# Reshaping a minibinder against a Vibrio glutathione peroxidase

The surface covered by this binder, on a glutathione peroxidase from Vibrio, was a patchwork of loops and short helical stretches. Exposed backbone and charged side chains lay beside greasy leucine, isoleucine and tryptophan. The 63-residue binder met it with two helices and its C-terminal tail.

Target sequence: MNVHDFKVRAVSGDLVSLSKYHGKTLLIVNIATKCGLTPQLEGLEKLHQAYKEKGFEVLGFPCNQFLEQSPEDDQGIMDFCQVNYGVSFTNFAKIEVNGPDADPLFKHLKMQRHDDKSNDASEGLLEKLTSIGQVFDDGELKWNFTKFLVDGEGKVVERYSPTYSAEELAEDIEKLL

Starting binder: NNEEEEEEREFEELKKLFAEYMKVKAVLEELEALGFSPKEVRGVRRKYEKLHSKVMARLSKFV

Co-folded model of the target and the binder:
Amino acid sequence: MNVHDFKVRAVSGDLVSLSKYHGKTLLIVNIATKCGLTPQLEGLEKLHQAYKEKGFEVLGFPCNQFLEQSPEDDQGIMDFCQVNYGVSFTNFAKIEVNGPDADPLFKHLKMQRHDDKSNDASEGLLEKLTSIGQVFDDGELKWNFTKFLVDGEGKVVERYSPTYSAEELAEDIEKLL
Amino acid sequence: NNEEEEEEREFEELKKLFAEYMKVKAVLEELEALGFSPKEVRGVRRKYEKLHSKVMARLSKFV
């Protein structure tokens, strides 16, 4: 089983098979509109623009599970991202990523990559979240803007902490192009 | 420096506000689970809504 075996909902409500992305490198990201990391949308759009002609796609999945930081409905989220950050990469309908009702795609992603790859900023973010009562269950996503890198065969190659900027991912993306 | 000290103060204030918010949220949730009507919980709900708004307005600066 790989990423291409899953279906996800578009903002339209249509069920979309991820098999359409076969042969493409994917960056799958849970996103938010009211997060301290929401400015990363600009960098993610830059990645999209830089690599879209080379078989790369960014797939955004809004999620409200992290302190309700994506409260808008699906169209409102799409409008926010376009208006404020110029986002043109694909955003899907809002999902859960953690817990028993997590979207099947995200259950698969977490099973393939259980832990975040960390960078220098990761500890500081987790300390702040812990100090306001957040608890991190084993293998669950820790915050908004976790990234999963997927190769053209649908294999999950890496999972990145929320603190990885879009720019920090470019080298790993290029290796898969 | 003065900016780092001010951010630390702001985060400490956010943590205090968040703690109060969580206490009021828990009280409201317990009352609703026990079957209290919207009228009976109106005061607690208004306090919850005010705290929620204050927390959400500040939260994204730090997380």

All structures and changes in binding described here came from computer prediction, and none was measured at the bench. Each candidate was made from the best design so far and compared with it.

## F18E + L59Q + S60G

The first candidate, F18E + L59Q + S60G, was expected to hurt binding badly and had no reliable docked position. Binder Phe18 in the first helix and Leu59 in the second had both leaned on target Leu67, while Ser60 had met target Cys35 and Gly36. Polar replacements probably suited the leucine poorly, and glycine may have loosened the helix.

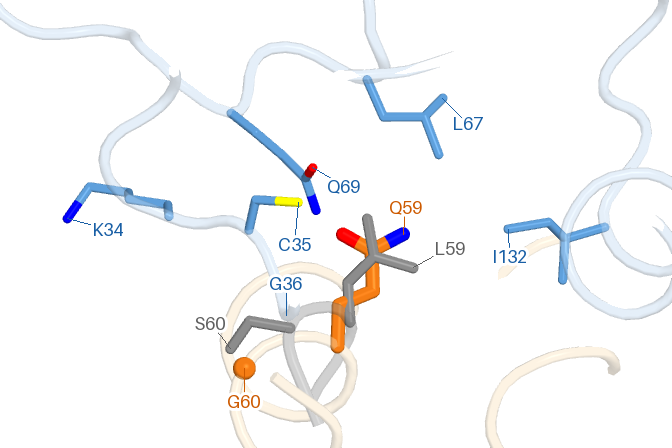
L59Q + S60G overlaid on the earlier pose near target Cys35, Gly36 and Leu67, with old side chains gray, new ones orange and target residues blue. The close-ups each come from a single predicted structure, whose polar contacts are dashed; some don't hold up in repeat predictions, and the text doesn't count them.

## H52K + V63S

With H52K + V63S, predicted affinity decreased sharply, and the complex became uncertain. Binder His52 had hydrogen-bonded to target Glu68. The terminal Val63 had nestled against target Leu129 and Trp143, its backbone bonding to Gly36 and Trp143. Serine offered those greasy neighbors little, though lysine may have shared the blame.

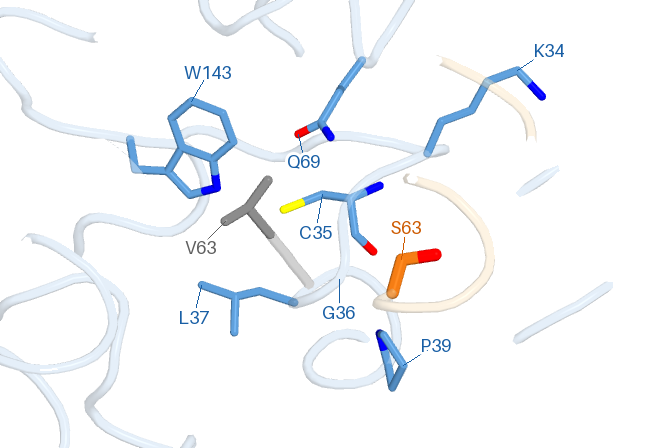
V63S overlaid on the earlier pose, beside target Gly36 and Trp143.

## F11L + S60L + F62H

F11L + S60L + F62H was also expected to hurt greatly, leaving no trustworthy arrangement. In the first helix, binder Phe11 had covered target Lys128 and Ile132, whereas Phe62 had only grazed Lys128. Leucine may have been too small at position 11 or too bulky at position 60.

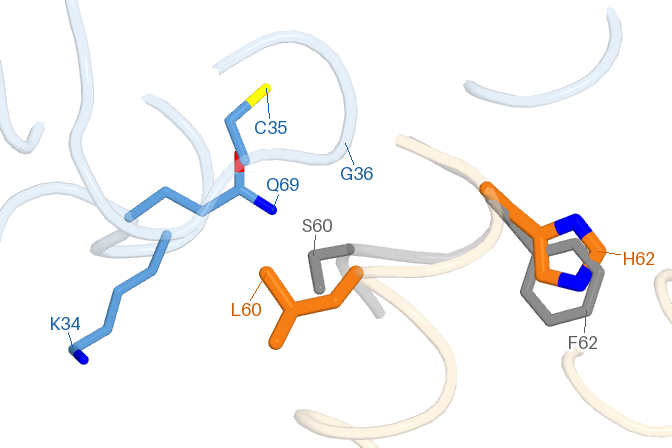
S60L + F62H near target Lys34, Cys35 and Gly36.

## H52F + L59I

Predicted affinity decreased with H52F + L59I. Binder Phe52 rested against target Glu68 and Pro71, but its ring could not supply histidine's hydrogen bond. Ile59, branched closer to the backbone than leucine, only brushed target Leu67, Gln69 and Ile132. A new salt bridge from binder Lys25 to target Glu68 apparently did not compensate.

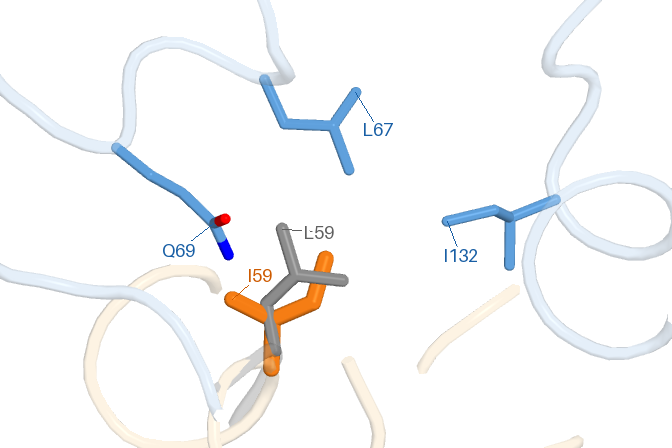
L59I among target Leu67, Gln69 and Ile132.

## F62Y + V63P

The pair F62Y + V63P brought a steep decrease in predicted affinity, with no dependable placement. Proline has no backbone NH, so it could have disrupted the bonding between the binder's last residue and target Gly36. The added hydroxyl at position 62 seemed a milder change but was not tested alone.

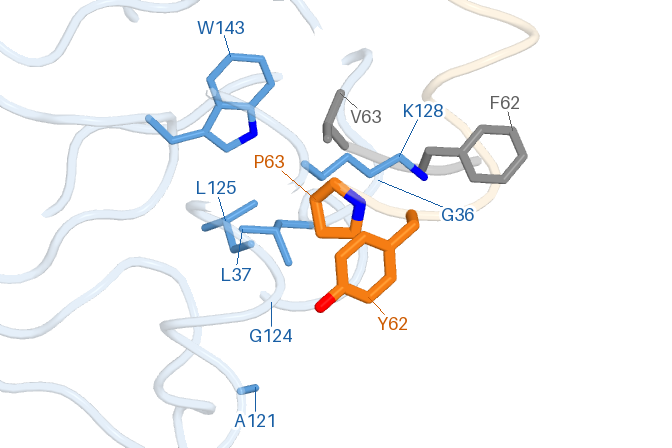
F62Y + V63P near target Gly36, Lys128 and Trp143.

## F11Q + K15L + V63A

F11Q + K15L + V63A was expected to hurt severely, and its docking was unresolved. The swaps removed the binder's ring from target Lys128 and Ile132, replaced the lysine lying against target Ser131, and shortened the terminal side chain. Losing nonpolar surface at two separate sites was a plausible cause.

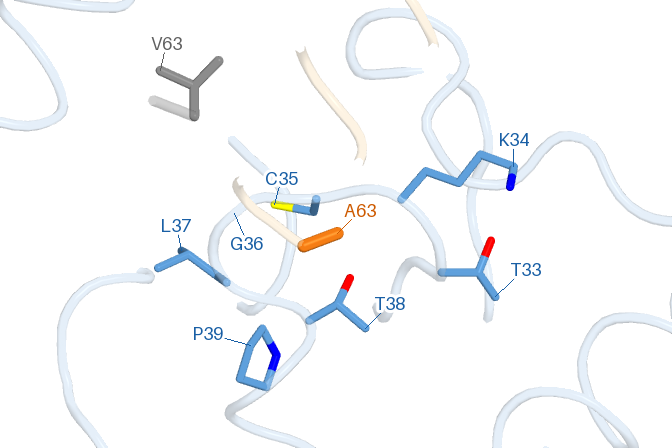
V63A overlaid on the earlier pose, near target Cys35, Gly36 and Leu37.

## S60A + V63G

For S60A + V63G, predicted affinity fell steeply, and no convincing complex emerged. Both residues could still form backbone hydrogen bonds in principle, but glycine left the binder no side chain for target Leu129 and Trp143. Backbone bonding alone may have been too little to hold the tail.

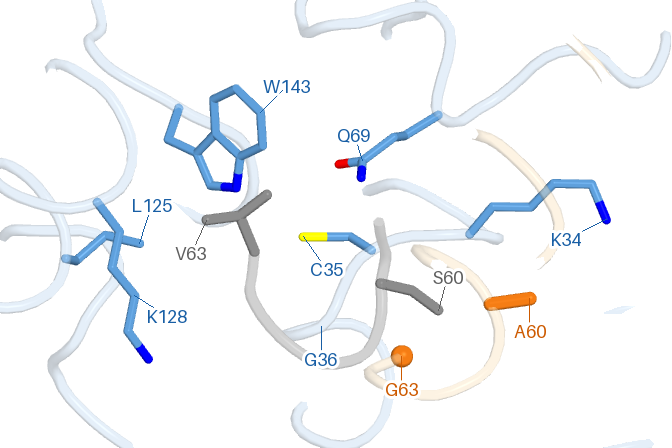
S60A + V63G overlaid on the earlier pose, with target Gly36, Lys128 and Trp143.

## H52F + M56Q + V63I

H52F + M56Q + V63I was expected to hurt. Binder Ile63 preserved valine's contacts and also reached target Lys128, while Gln56 bonded to the backbone of target Leu67 and Glu68. Phe52 again gave up the hydrogen bond to Glu68, a possible cost, but the contacts did not clearly explain the decline. The starting binder remained the best design so far.

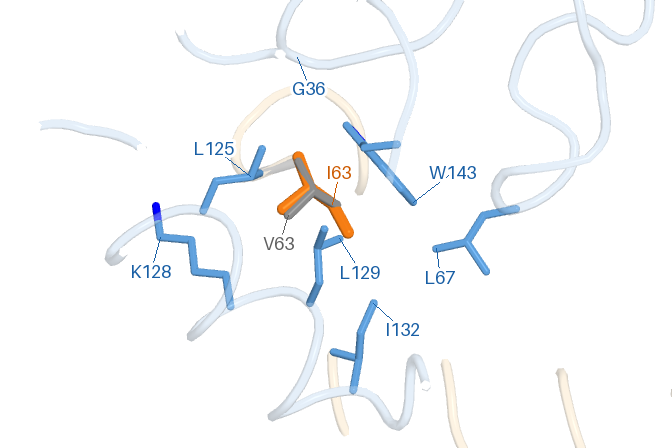
V63I beside target Lys128, Leu129 and Trp143.

## K23A + S60P + V63F

Predicted affinity increased with K23A + S60P + V63F, and all three swaps were carried forward. Binder Phe63 kept valine's interactions and extended to target Lys128 and Ile132, although Phe11 lost touch with Ile132. Pro60 lay against target Lys34, replacing serine's contacts with Cys35 and Gly36. Position 23 had no lasting contact before or after. A fuller hydrophobic fit or a stiffer helix end could have contributed.

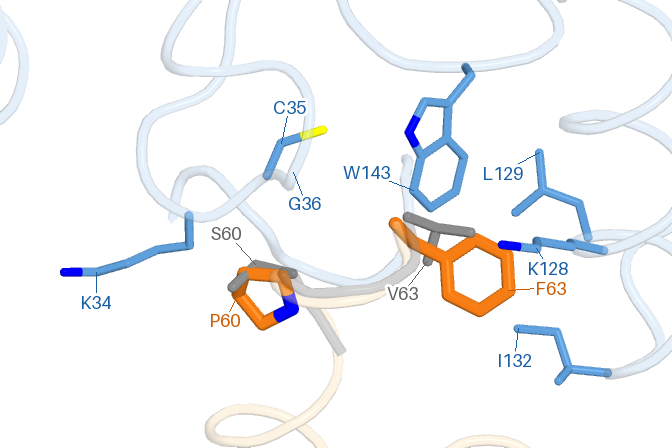
S60P + V63F with target Lys34, Leu129, Ile132 and Trp143.

## P60A + F63N

P60A + F63N decreased predicted affinity drastically, and the binder could not be placed with confidence. Alanine removed the binder's ring beside target Lys34, and asparagine brought a polar amide to the site lined by target Leu129, Ile132 and Trp143. The latter mismatch echoed the earlier candidate ending in serine.

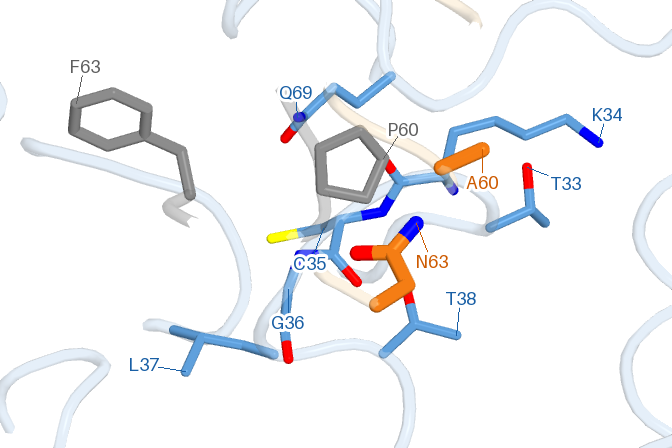
P60A + F63N overlaid on the earlier pose, near target Lys34 and Gly36.

## F11W + Y21E + H52Q

The combination F11W + Y21E + H52Q was expected to hurt. Binder Trp11 reached target Ile132 as well as Lys128, and Gln52 retained the hydrogen bond to target Glu68. However, binder Lys15 lost target Ser131, and Pro60 lost target Lys34. Glu21 made no steady contact, perhaps repelled by Glu68, which tyrosine had skimmed.

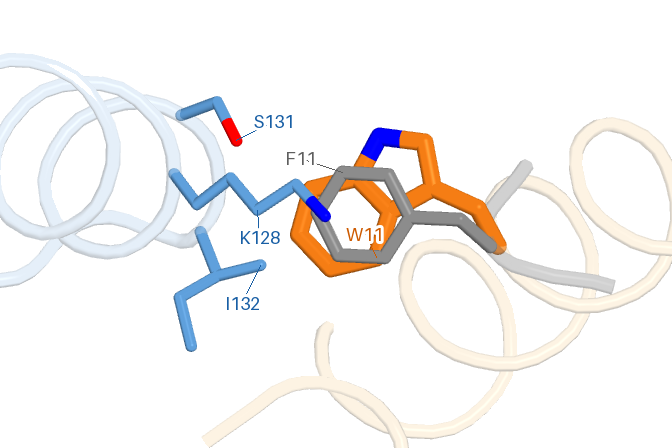
F11W beside target Lys128, Ser131 and Ile132.

## F18V + Y48H + M56N

With F18V + Y48H + M56N, predicted affinity increased, giving a new best design so far. In the second helix, binder His48 hydrogen-bonded to target Glu68, which tyrosine had only brushed, and Asn56 settled against target Lys34. His52 lost its bond to Glu68, but binder Tyr21 gained one and also met target Leu67.

Val18 made only glancing contact with target Leu67 and Ile132, while binder Phe11 regained Ile132. The large ring at position 18 was thus dispensable in this setting, and removing it may have let its neighbors move in.

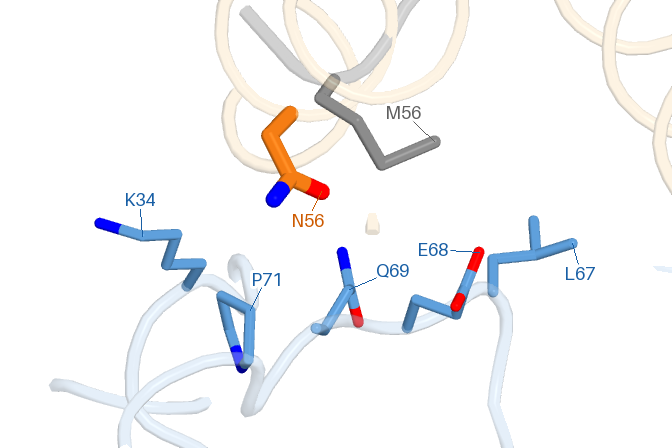
M56N among target Lys34, Leu67 and Glu68.

## Y21V + L59V + F63D

Y21V + L59V + F63D was expected to do major harm, and no credible binding arrangement remained. Valine could not reproduce binder Tyr21's hydrogen bond to target Glu68, and it shortened position 59, which had reached target Leu67 and Gln69. Aspartate put extra charge into the tail's largely hydrophobic site, probably a costly place to shed water.

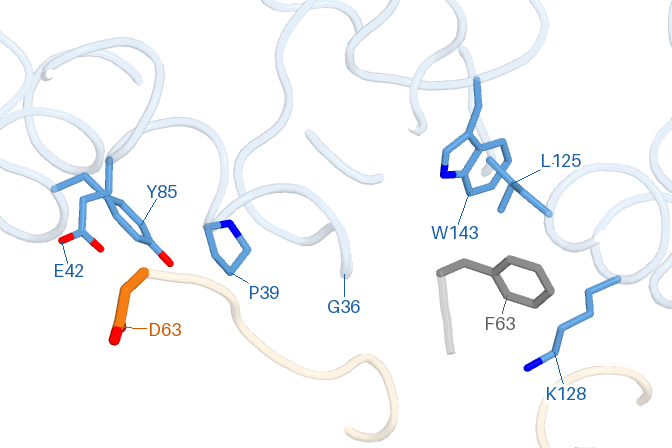
F63D overlaid on the earlier pose, near target Leu125, Lys128 and Trp143.

## Y21F + P60S + F62M

A large decrease in predicted affinity followed Y21F + P60S + F62M. Binder Phe21 still touched target Leu67 and Glu68 but lacked the hydroxyl for a hydrogen bond. Ser60 and Met62 made only faint contact with the target loop around Gly36, and binder Phe63 lost its backbone bond to that glycine. New contacts elsewhere, including binder Leu14 against target Ile132, seemed unable to offset these losses.

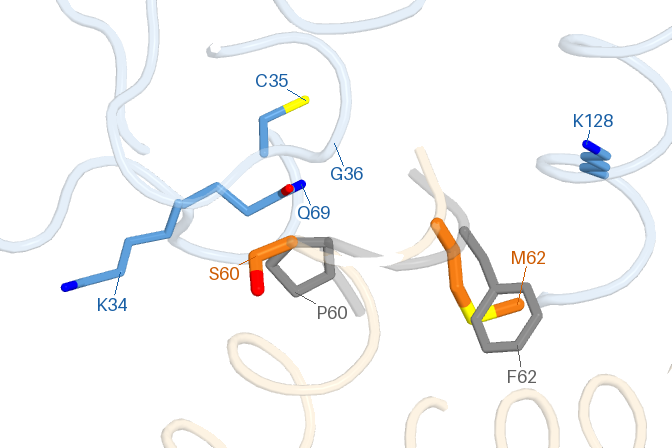
P60S + F62M near target Lys34, Cys35 and Gly36.

## K16P + F63V

K16P + F63V was expected to help, and both swaps were kept. Back at the binder's terminus, valine gave up target Leu125 and Ile132 but held Lys128, Leu129, Trp143 and the backbone bonds. Binder Tyr21 and Asn56 gained hydrogen bonds to the backbone of target Leu67 and Glu68, respectively, and Met22 reached target Gly133. Meanwhile, binder Leu59 left target Leu67 and Gln69, and Lys15 left Ile132.

Position 16 had no steady contact as lysine or proline. Proline can bend a helix and might have reseated this one, but its effect could not be separated from valine's.

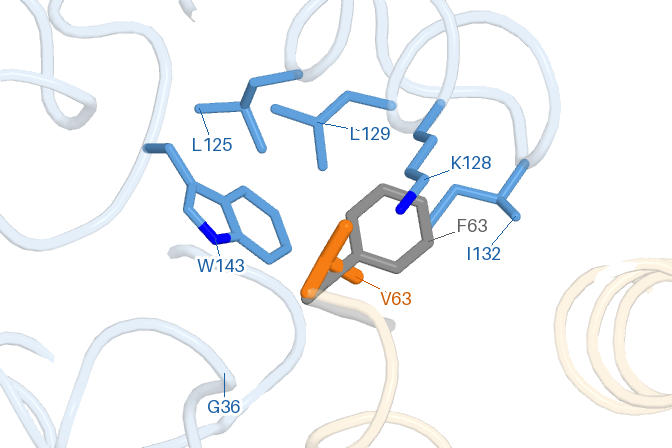
F63V beside target Lys128, Leu129 and Trp143.

## H52L + V63Y

H52L + V63Y left predicted affinity essentially unchanged and was not adopted. Binder Leu52 still touched target Glu68 but lost histidine's bond to its backbone and the contact with Pro71. Tyr63 kept the backbone bonds and lay against target Leu125 and Lys128, leaving Leu129. Binder Pro60 also lost a backbone bond to target Gly36. The contacts did not reveal why these losses were tolerated.

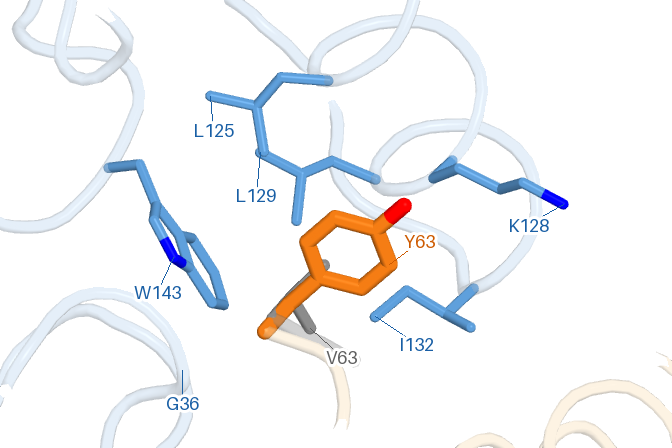
V63Y near target Gly36, Leu125 and Lys128.

## F11R + L59E + P60A

Predicted affinity decreased greatly with F11R + L59E + P60A, and the pose was no longer reliable. Binder Phe11 and Leu59 had both covered target Ile132, an unlikely partner for charged replacements. Arginine may also have been repelled by target Lys128, while alanine removed the ring that had fitted against target Lys34 and Cys35.

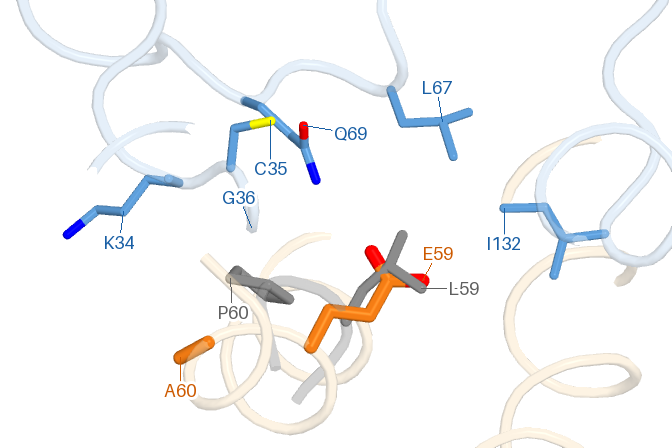
L59E + P60A overlaid on the earlier pose, with target Lys34, Cys35 and Ile132.

## The resulting design

The best design overall came from the K16P + F63V candidate and differed from the start by K16P + F18V + K23A + Y48H + M56N + S60P. Its predicted affinity was far higher than the starting binder's, and its interface was modelled with confidence.

Final binder: NNEEEEEEREFEELKPLVAEYMAVKAVLEELEALGFSPKEVRGVRRKHEKLHSKVNARLPKFV

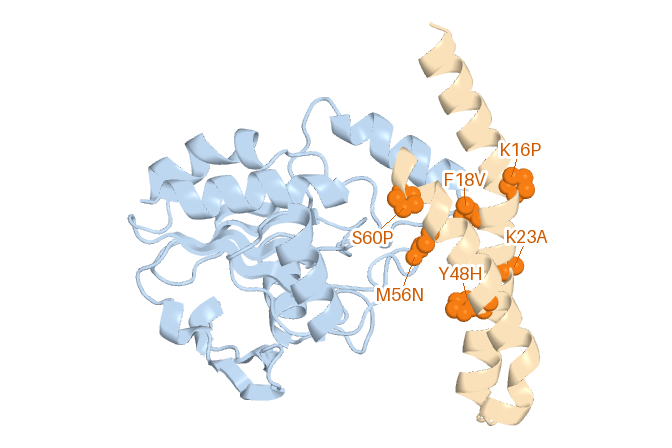
The final complex, with the target pale blue, the binder pale orange and side chains that differ from the start as orange spheres.

## What this target wants from a binder

Because swaps always came in groups, these preferences are inferences. The predictions favored a substantial hydrophobic side chain at binder position 63, with its backbone free to bond to target Gly36 and Trp143. Valine and phenylalanine both appeared in improved designs, and tyrosine was tolerated. They also favored Pro60 against target Lys34 and Cys35, and Phe11 and Leu59 over target Ile132.

Around target Leu67 and Glu68, the predictions favored hydrogen-bonding side chains: binder Tyr21, His48, His52 and Asn56, although leucine at 52 was tolerated alongside Tyr63. They argued against glycine, alanine, proline or small polar residues at position 63, polar or charged residues at 11 and 59, and the loss of Tyr21's hydroxyl.